Researcher: The target is an allene oxide cyclase barrel-like domain-containing protein from Streptosporangiaceae.

Target sequence: MSVIAEIITFFTEEDDVKDLYGVFDIGVDEEELRGEPSPWAVIPPGPEERANGGPNAVMLQRSWEAASYVRYELWDGEPSADHSWGHAWIGEVYLSTGRISAMSMVPGFTHHHTVFDLGRRATTWRLRVQWKFLDNDREPLFPRYIYQVDLFTLQFWPPPS

Starting minibinder: GLSRKEMIAQIKMSMPLLYALREDLKKKIEEEAPASKIKFQYDKVEAKANVLKKLVKDFIKSL

Modelled complex:
Amino acid sequence: MSVIAEIITFFTEEDDVKDLYGVFDIGVDEEELRGEPSPWAVIPPGPEERANGGPNAVMLQRSWEAASYVRYELWDGEPSADHSWGHAWIGEVYLSTGRISAMSMVPGFTHHHTVFDLGRRATTWRLRVQWKFLDNDREPLFPRYIYQVDLFTLQFWPPPS
Amino acid sequence: GLSRKEMIAQIKMSMPLLYALREDLKKKIEEEAPASKIKFQYDKVEAKANVLKKLVKDFIKSL
């Protein structure tokens, strides 16, 4: 299987990544869609999980005081598992617009970041969320000025058929 | 089933989210946003509040 599109969303110190709680279909909010599933209805993951997905949202659990990076990948089919990453969640997510972004939840100032467009509306995707924590380690593909970092990779592909 | 400790953890994750959404609503009211935008934000608050209500109800049932 091959990647069709990918983007690494880098959160800088200016992005206040400490308040990341999930990846949402932000088109629901931007278009003020009514009758679509609310991303806020998705239940957060348990203490041993790092992610839980539902309609229009993937809730993410950060490490204490860690910054976060989110990588989005669109694949043409199920990617091979990379066992160097911790398993966070695998399942299906319905996305009303397919325009997704990481969300910061600051009281009075919740906002989103870089948008990834999956290119299809009203589509149920297969999703694998992978998680890795870097504690003062170096990761060649990530900025070196941020330490103690949760890395989340979201791999999307179409369901069979 | 989830342990009581796991249920408490889910509740503790949900409470700050609900608080943040309520503060967003307050800010929209203070900024005199259009009524439709205020209603849309209220619907987000209601959705998250229902999640918290379910989690607390499940926790109480487990006692």

Modeller: All structures and effects here are computed predictions, unconfirmed by experiment.

Researcher: What do F40K and A47V do in the binder's second helix?

Modeller: Predicted affinity is lower. Binder Phe40 lies against target Asp29, Glu32 and Arg34, whereas lysine reaches only Asp29, and binder Lys37 loses its salt bridge to target Glu32. Those losses may outweigh valine's added contacts with target Ser38 and Ala41.

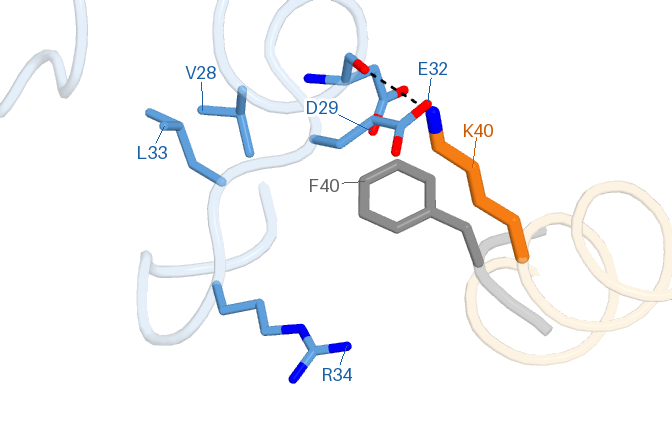
F40K, with the old side chain gray, the new one orange, and target residues including Asp29, Glu32 and Arg34 blue. In every panel, a dashed line is a polar contact in that particular model; only those that persist from model to model count as bonds in the text.

Researcher: And S36E with K44L?

Modeller: The modelled interface deteriorates sharply. Binder Glu36 gains a backbone hydrogen bond with target Arg34. Leucine still touches target Trp40 but, being uncharged, cannot keep lysine's salt bridge to target Asp29, a plausible cost.

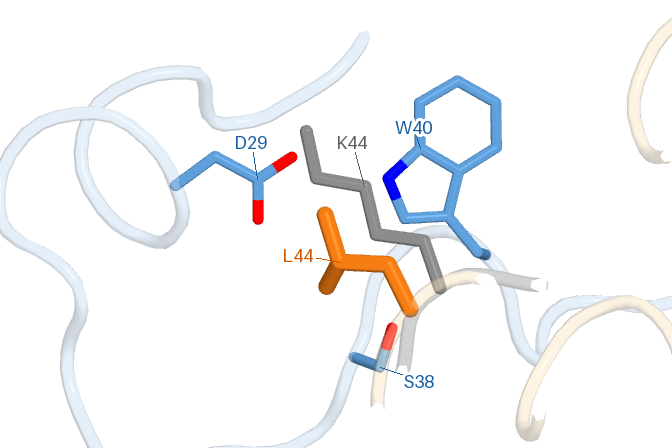
K44L beside target Asp29, Ser38 and Trp40.

Researcher: What about S14M and Y19F in the first helix?

Modeller: The predicted effect is negative. Methionine settles against target Pro44, which serine only grazes, but phenylalanine gives up tyrosine's contact with target Pro107. Binder Glu23 leaves that proline too, suggesting a looser hold on this loop.

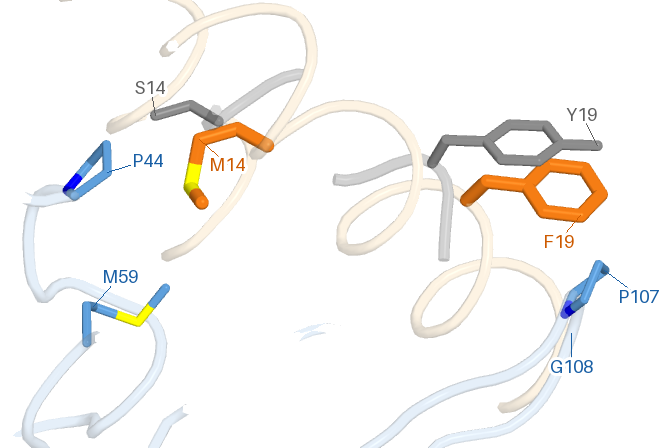
S14M and Y19F with target Pro44, Pro107 and Gly108.

Researcher: How do E23F, K27E and F40D fare?

Modeller: Predicted affinity is essentially unchanged, so the starting sequence remains the working design. Binder Phe23 adds contact with target Gly108, while Glu27 forfeits lysine's hydrogen bond there. Binder Asp40 trades broad packing for a salt bridge to target Arg34. Gains and losses may cancel.

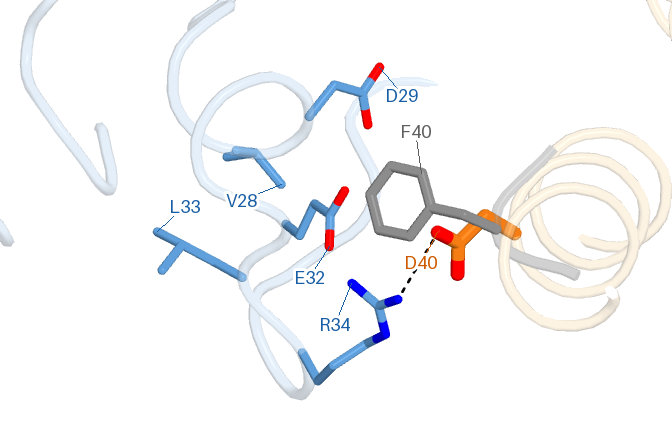
F40D near target Asp29, Glu32 and Arg34.

Researcher: What comes of Q10W, L17V and V51A?

Modeller: The modelled interaction gets weaker, and the binder shifts. Tryptophan spreads across target Tyr21, Met59 and Trp64 and hydrogen-bonds to Gln61, but glutamine's bond to the target Pro44 backbone disappears. Valine adds target Trp40, while alanine loses Ile43. Touching more residues need not mean fitting better.

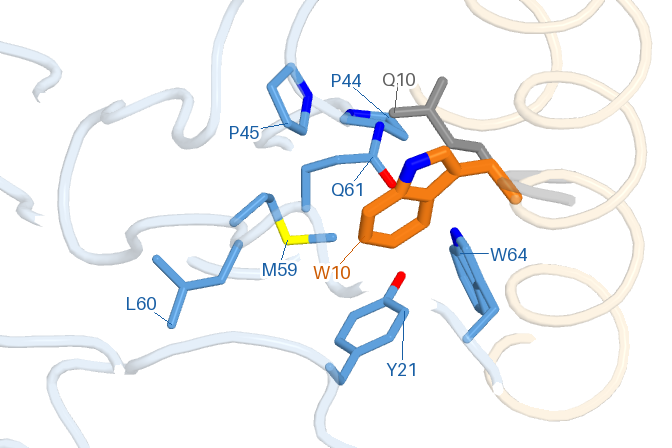
Q10W among target Tyr21, Pro44, Gln61 and Trp64, with the old binder overlaid on the new pose.

Researcher: And L21F with K27R?

Modeller: This design is less likely to bind, by the model. Binder Leu21 touches target Trp40 and Met105; phenylalanine exchanges Met105 for Thr110. Arginine preserves the hydrogen bond to target Gly108, but two binder residues leave target Pro107. The rigid ring may fit less well.

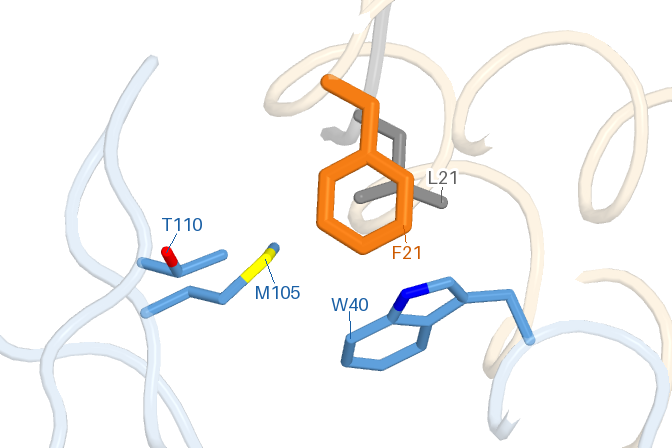
L21F with target Trp40, Met105 and Thr110.

Researcher: What happens with L17F, L21H and D24S?

Modeller: Predicted affinity is much lower. Phenylalanine adds target Trp40 and Thr110, and histidine retains only Trp40. Binder Asp24 hydrogen-bonds to target Thr110 and the backbone of Gly108 and Phe109; serine, probably too short, keeps none of this.

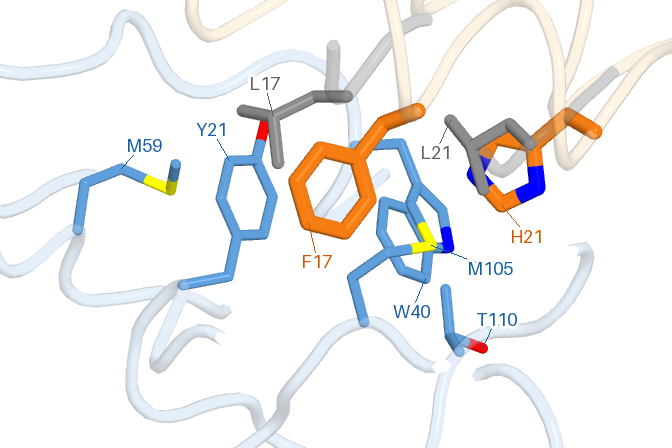
L17F and L21H near target Tyr21, Trp40 and Met105.

Researcher: Suppose L17F comes with F40L instead?

Modeller: The predicted effect is strongly negative. Binder Phe17 keeps target Tyr21 and Met105 and adds Met59, while binder Leu40 loses target Asp29 and Arg34, retaining Glu32. Either crowding by the ring or the lost packing could be responsible.

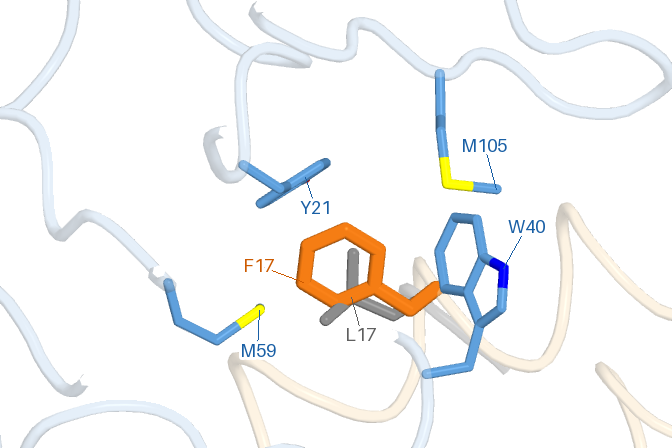
L17F beside target Tyr21, Met59 and Met105.

Researcher: What about L21E and K27H?

Modeller: Binding is far less likely, by the model, which cannot place the binder reliably. New contacts are therefore unknown, though burying a charge against target Trp40 and Met105, where leucine sits, would probably be costly.

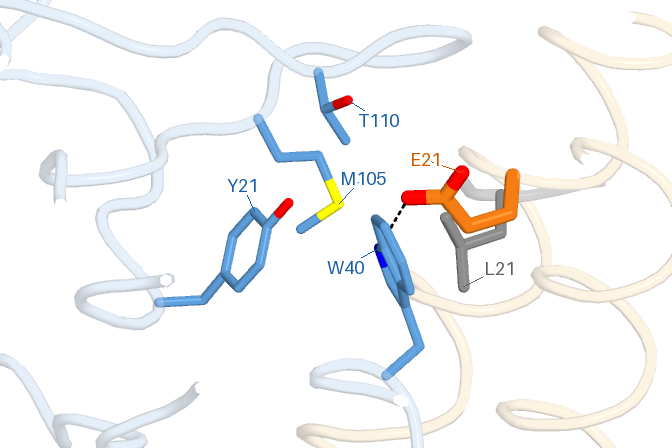
L21E with target Trp40 and Met105.

Researcher: And A9V, Y19L and A47Y?

Modeller: The modelled interaction gets much weaker. Valine keeps target Pro47, but leucine loses Pro107. Tyrosine adds target Ser38 to alanine's Trp40 contact, yet binder Leu21 loses target Met105. The extra bulk may disturb how the helices sit.

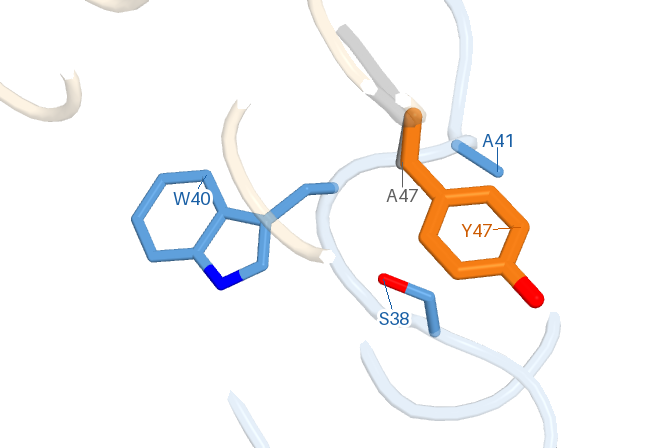
A47Y beside target Ser38, Trp40 and Ala41.

Researcher: How do A20Q, A47W and V51A turn out?

Modeller: Predicted affinity is far lower, with no dependable arrangement to explain it. Binder Ala20 and Ala47 originally rest against target Pro107 and Trp40, and binder Val51 against target Ala41 and Ile43. No single replacement can be blamed.

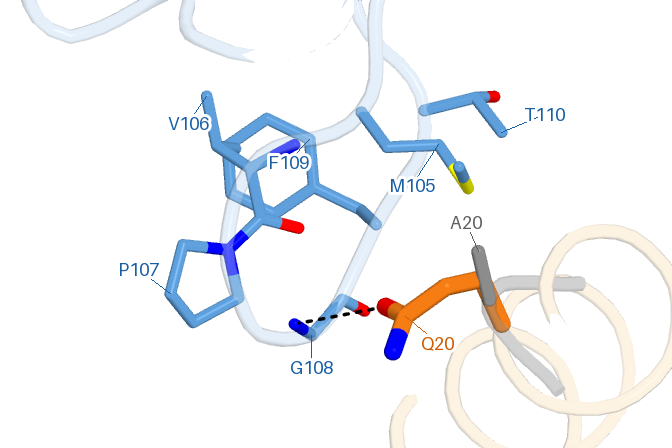
A20Q with the target loop from Met105 to Thr110.

Researcher: What do E6D and D24E do?

Modeller: The modelled interface improves, and both enter the working design. Binder Asp6 still touches target Pro47. Binder Glu24 exchanges backbone hydrogen bonds at target Gly108 and Phe109 for one at Thr110, keeps the other Thr110 bond and leans on Phe109. Binder Pro16 also meets target Met105. Glutamate's longer reach may suit this loop, though its effect is not isolated.

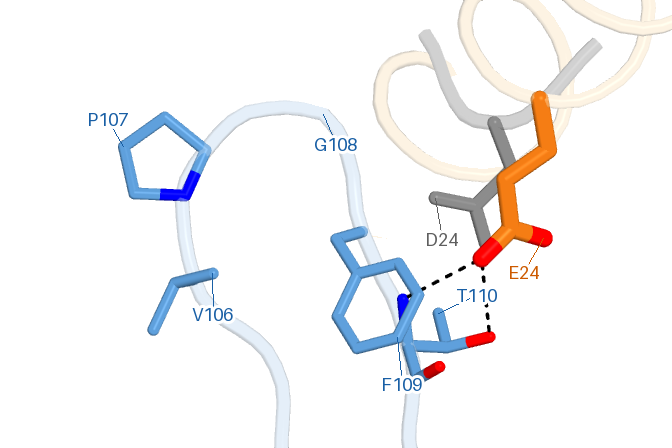
D24E beside target Gly108, Phe109 and Thr110.

Researcher: From there, what about P16E and L17I?

Modeller: The predicted effect is heavily negative. The binder shifts, both positions lose target Met105, and position 17 also leaves target Tyr21. Charged glutamate may be a poor substitute for proline against methionine.

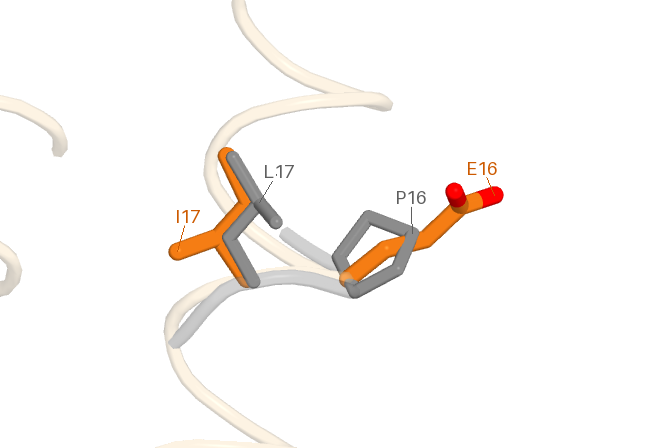
L17I and P16E, with the old binder overlaid on the new pose.

Researcher: And E23R with K44Y?

Modeller: By the model, this design is much less likely to bind, and its placement is uncertain. Binder Glu23 had touched target Gly108, and tyrosine cannot reproduce lysine's salt bridge to target Asp29, which may again matter.

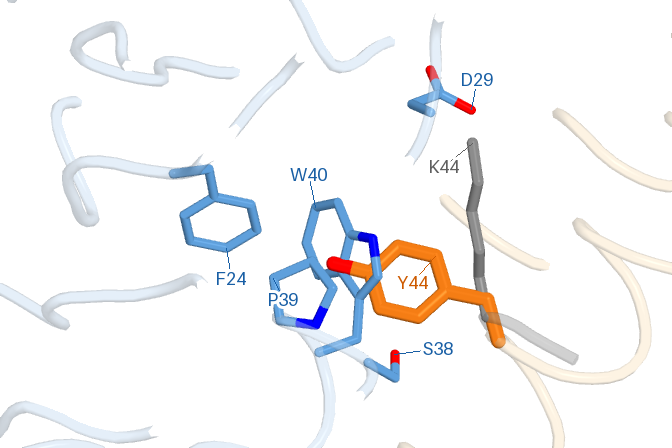
K44Y overlaid on the earlier pose, near target Asp29 and Trp40.

Researcher: What follows from L17I, A20N and K57S?

Modeller: Predicted affinity is higher, and all three join the working design. Isoleucine keeps target Tyr21 and Met105 and adds Trp40. Asparagine's amide hydrogen-bonds to the target backbone at Val106 and Gly108, which alanine's methyl cannot do. Binder position 57 makes no lasting contact either way. Credit cannot be divided, but L17I evidently fares differently in different company.

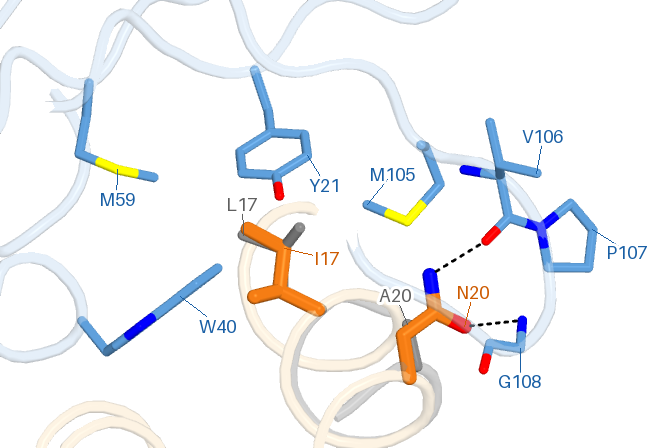
A20N and L17I with target Tyr21, Trp40, Val106 and Gly108.

Researcher: And M13F with P16E?

Modeller: The modelled interface deteriorates. Phenylalanine adds target Pro45 and Gln61 to methionine's contacts, but glutamate again loses target Met105, and binder Asn20 loses both hydrogen bonds. Proline may help seat this stretch against the loop.

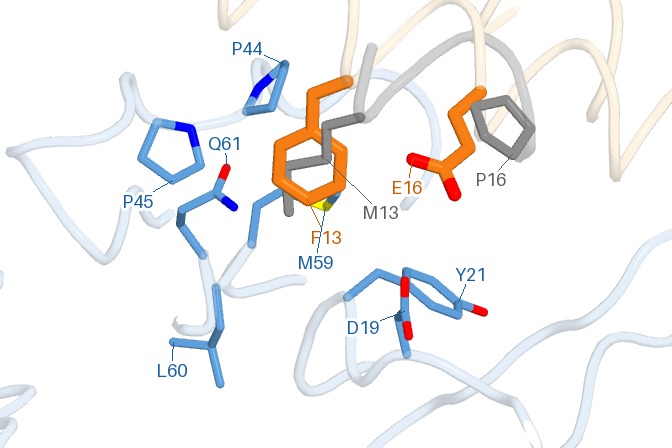
M13F and P16E with target Tyr21, Pro44, Met59 and Gln61.

Researcher: Which design is best overall?

Modeller: The one carrying E6D, L17I, A20N, D24E and K57S. Its predicted affinity is much higher than at the start, and its interface is confidently modelled.

Final sequence: GLSRKDMIAQIKMSMPILYNLREELKKKIEEEAPASKIKFQYDKVEAKANVLKKLVSDFIKSL

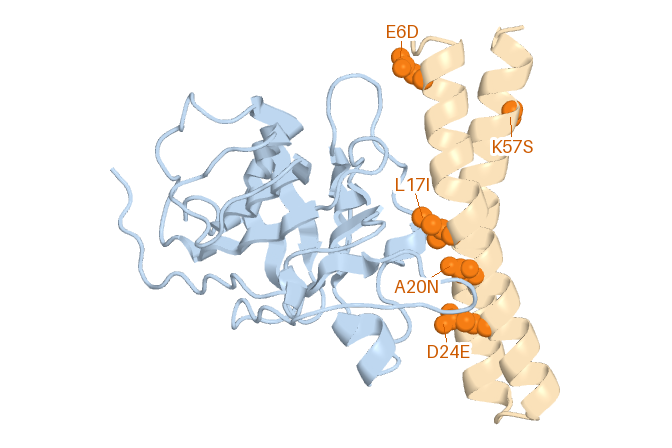
The final complex, with the target pale blue, the binder pale orange and changed side chains as orange spheres.

Researcher: What does this target want from a binder?

Modeller: The replacements come in groups, so each preference is an inference. On the binder's first helix, the predictions favor nonaromatic, hydrophobic Met13, Pro16, Ile17 and Leu21 over the target patch of Tyr21, Trp40 and Met105. They also favor polar side chains that reach target loop backbones: binder Gln10 to Pro44, Asn20 to Val106 and Gly108, and Glu24 to Thr110.

On the second helix, they favor positive Lys37 and Lys44 opposite target Glu32 and Asp29, small Ala47 and hydrogen-bonding Lys48 against target Trp40, and hydrophobic Val51 on target Ile43. Binder position 40 does best engaging target Arg34, through phenylalanine or possibly aspartate.

In the binder, the predictions discourage glutamate at 16 or 21, aromatic rings at 17 or 21, extra bulk at 47, a shortened side chain at 24 and loss of the charge at 44.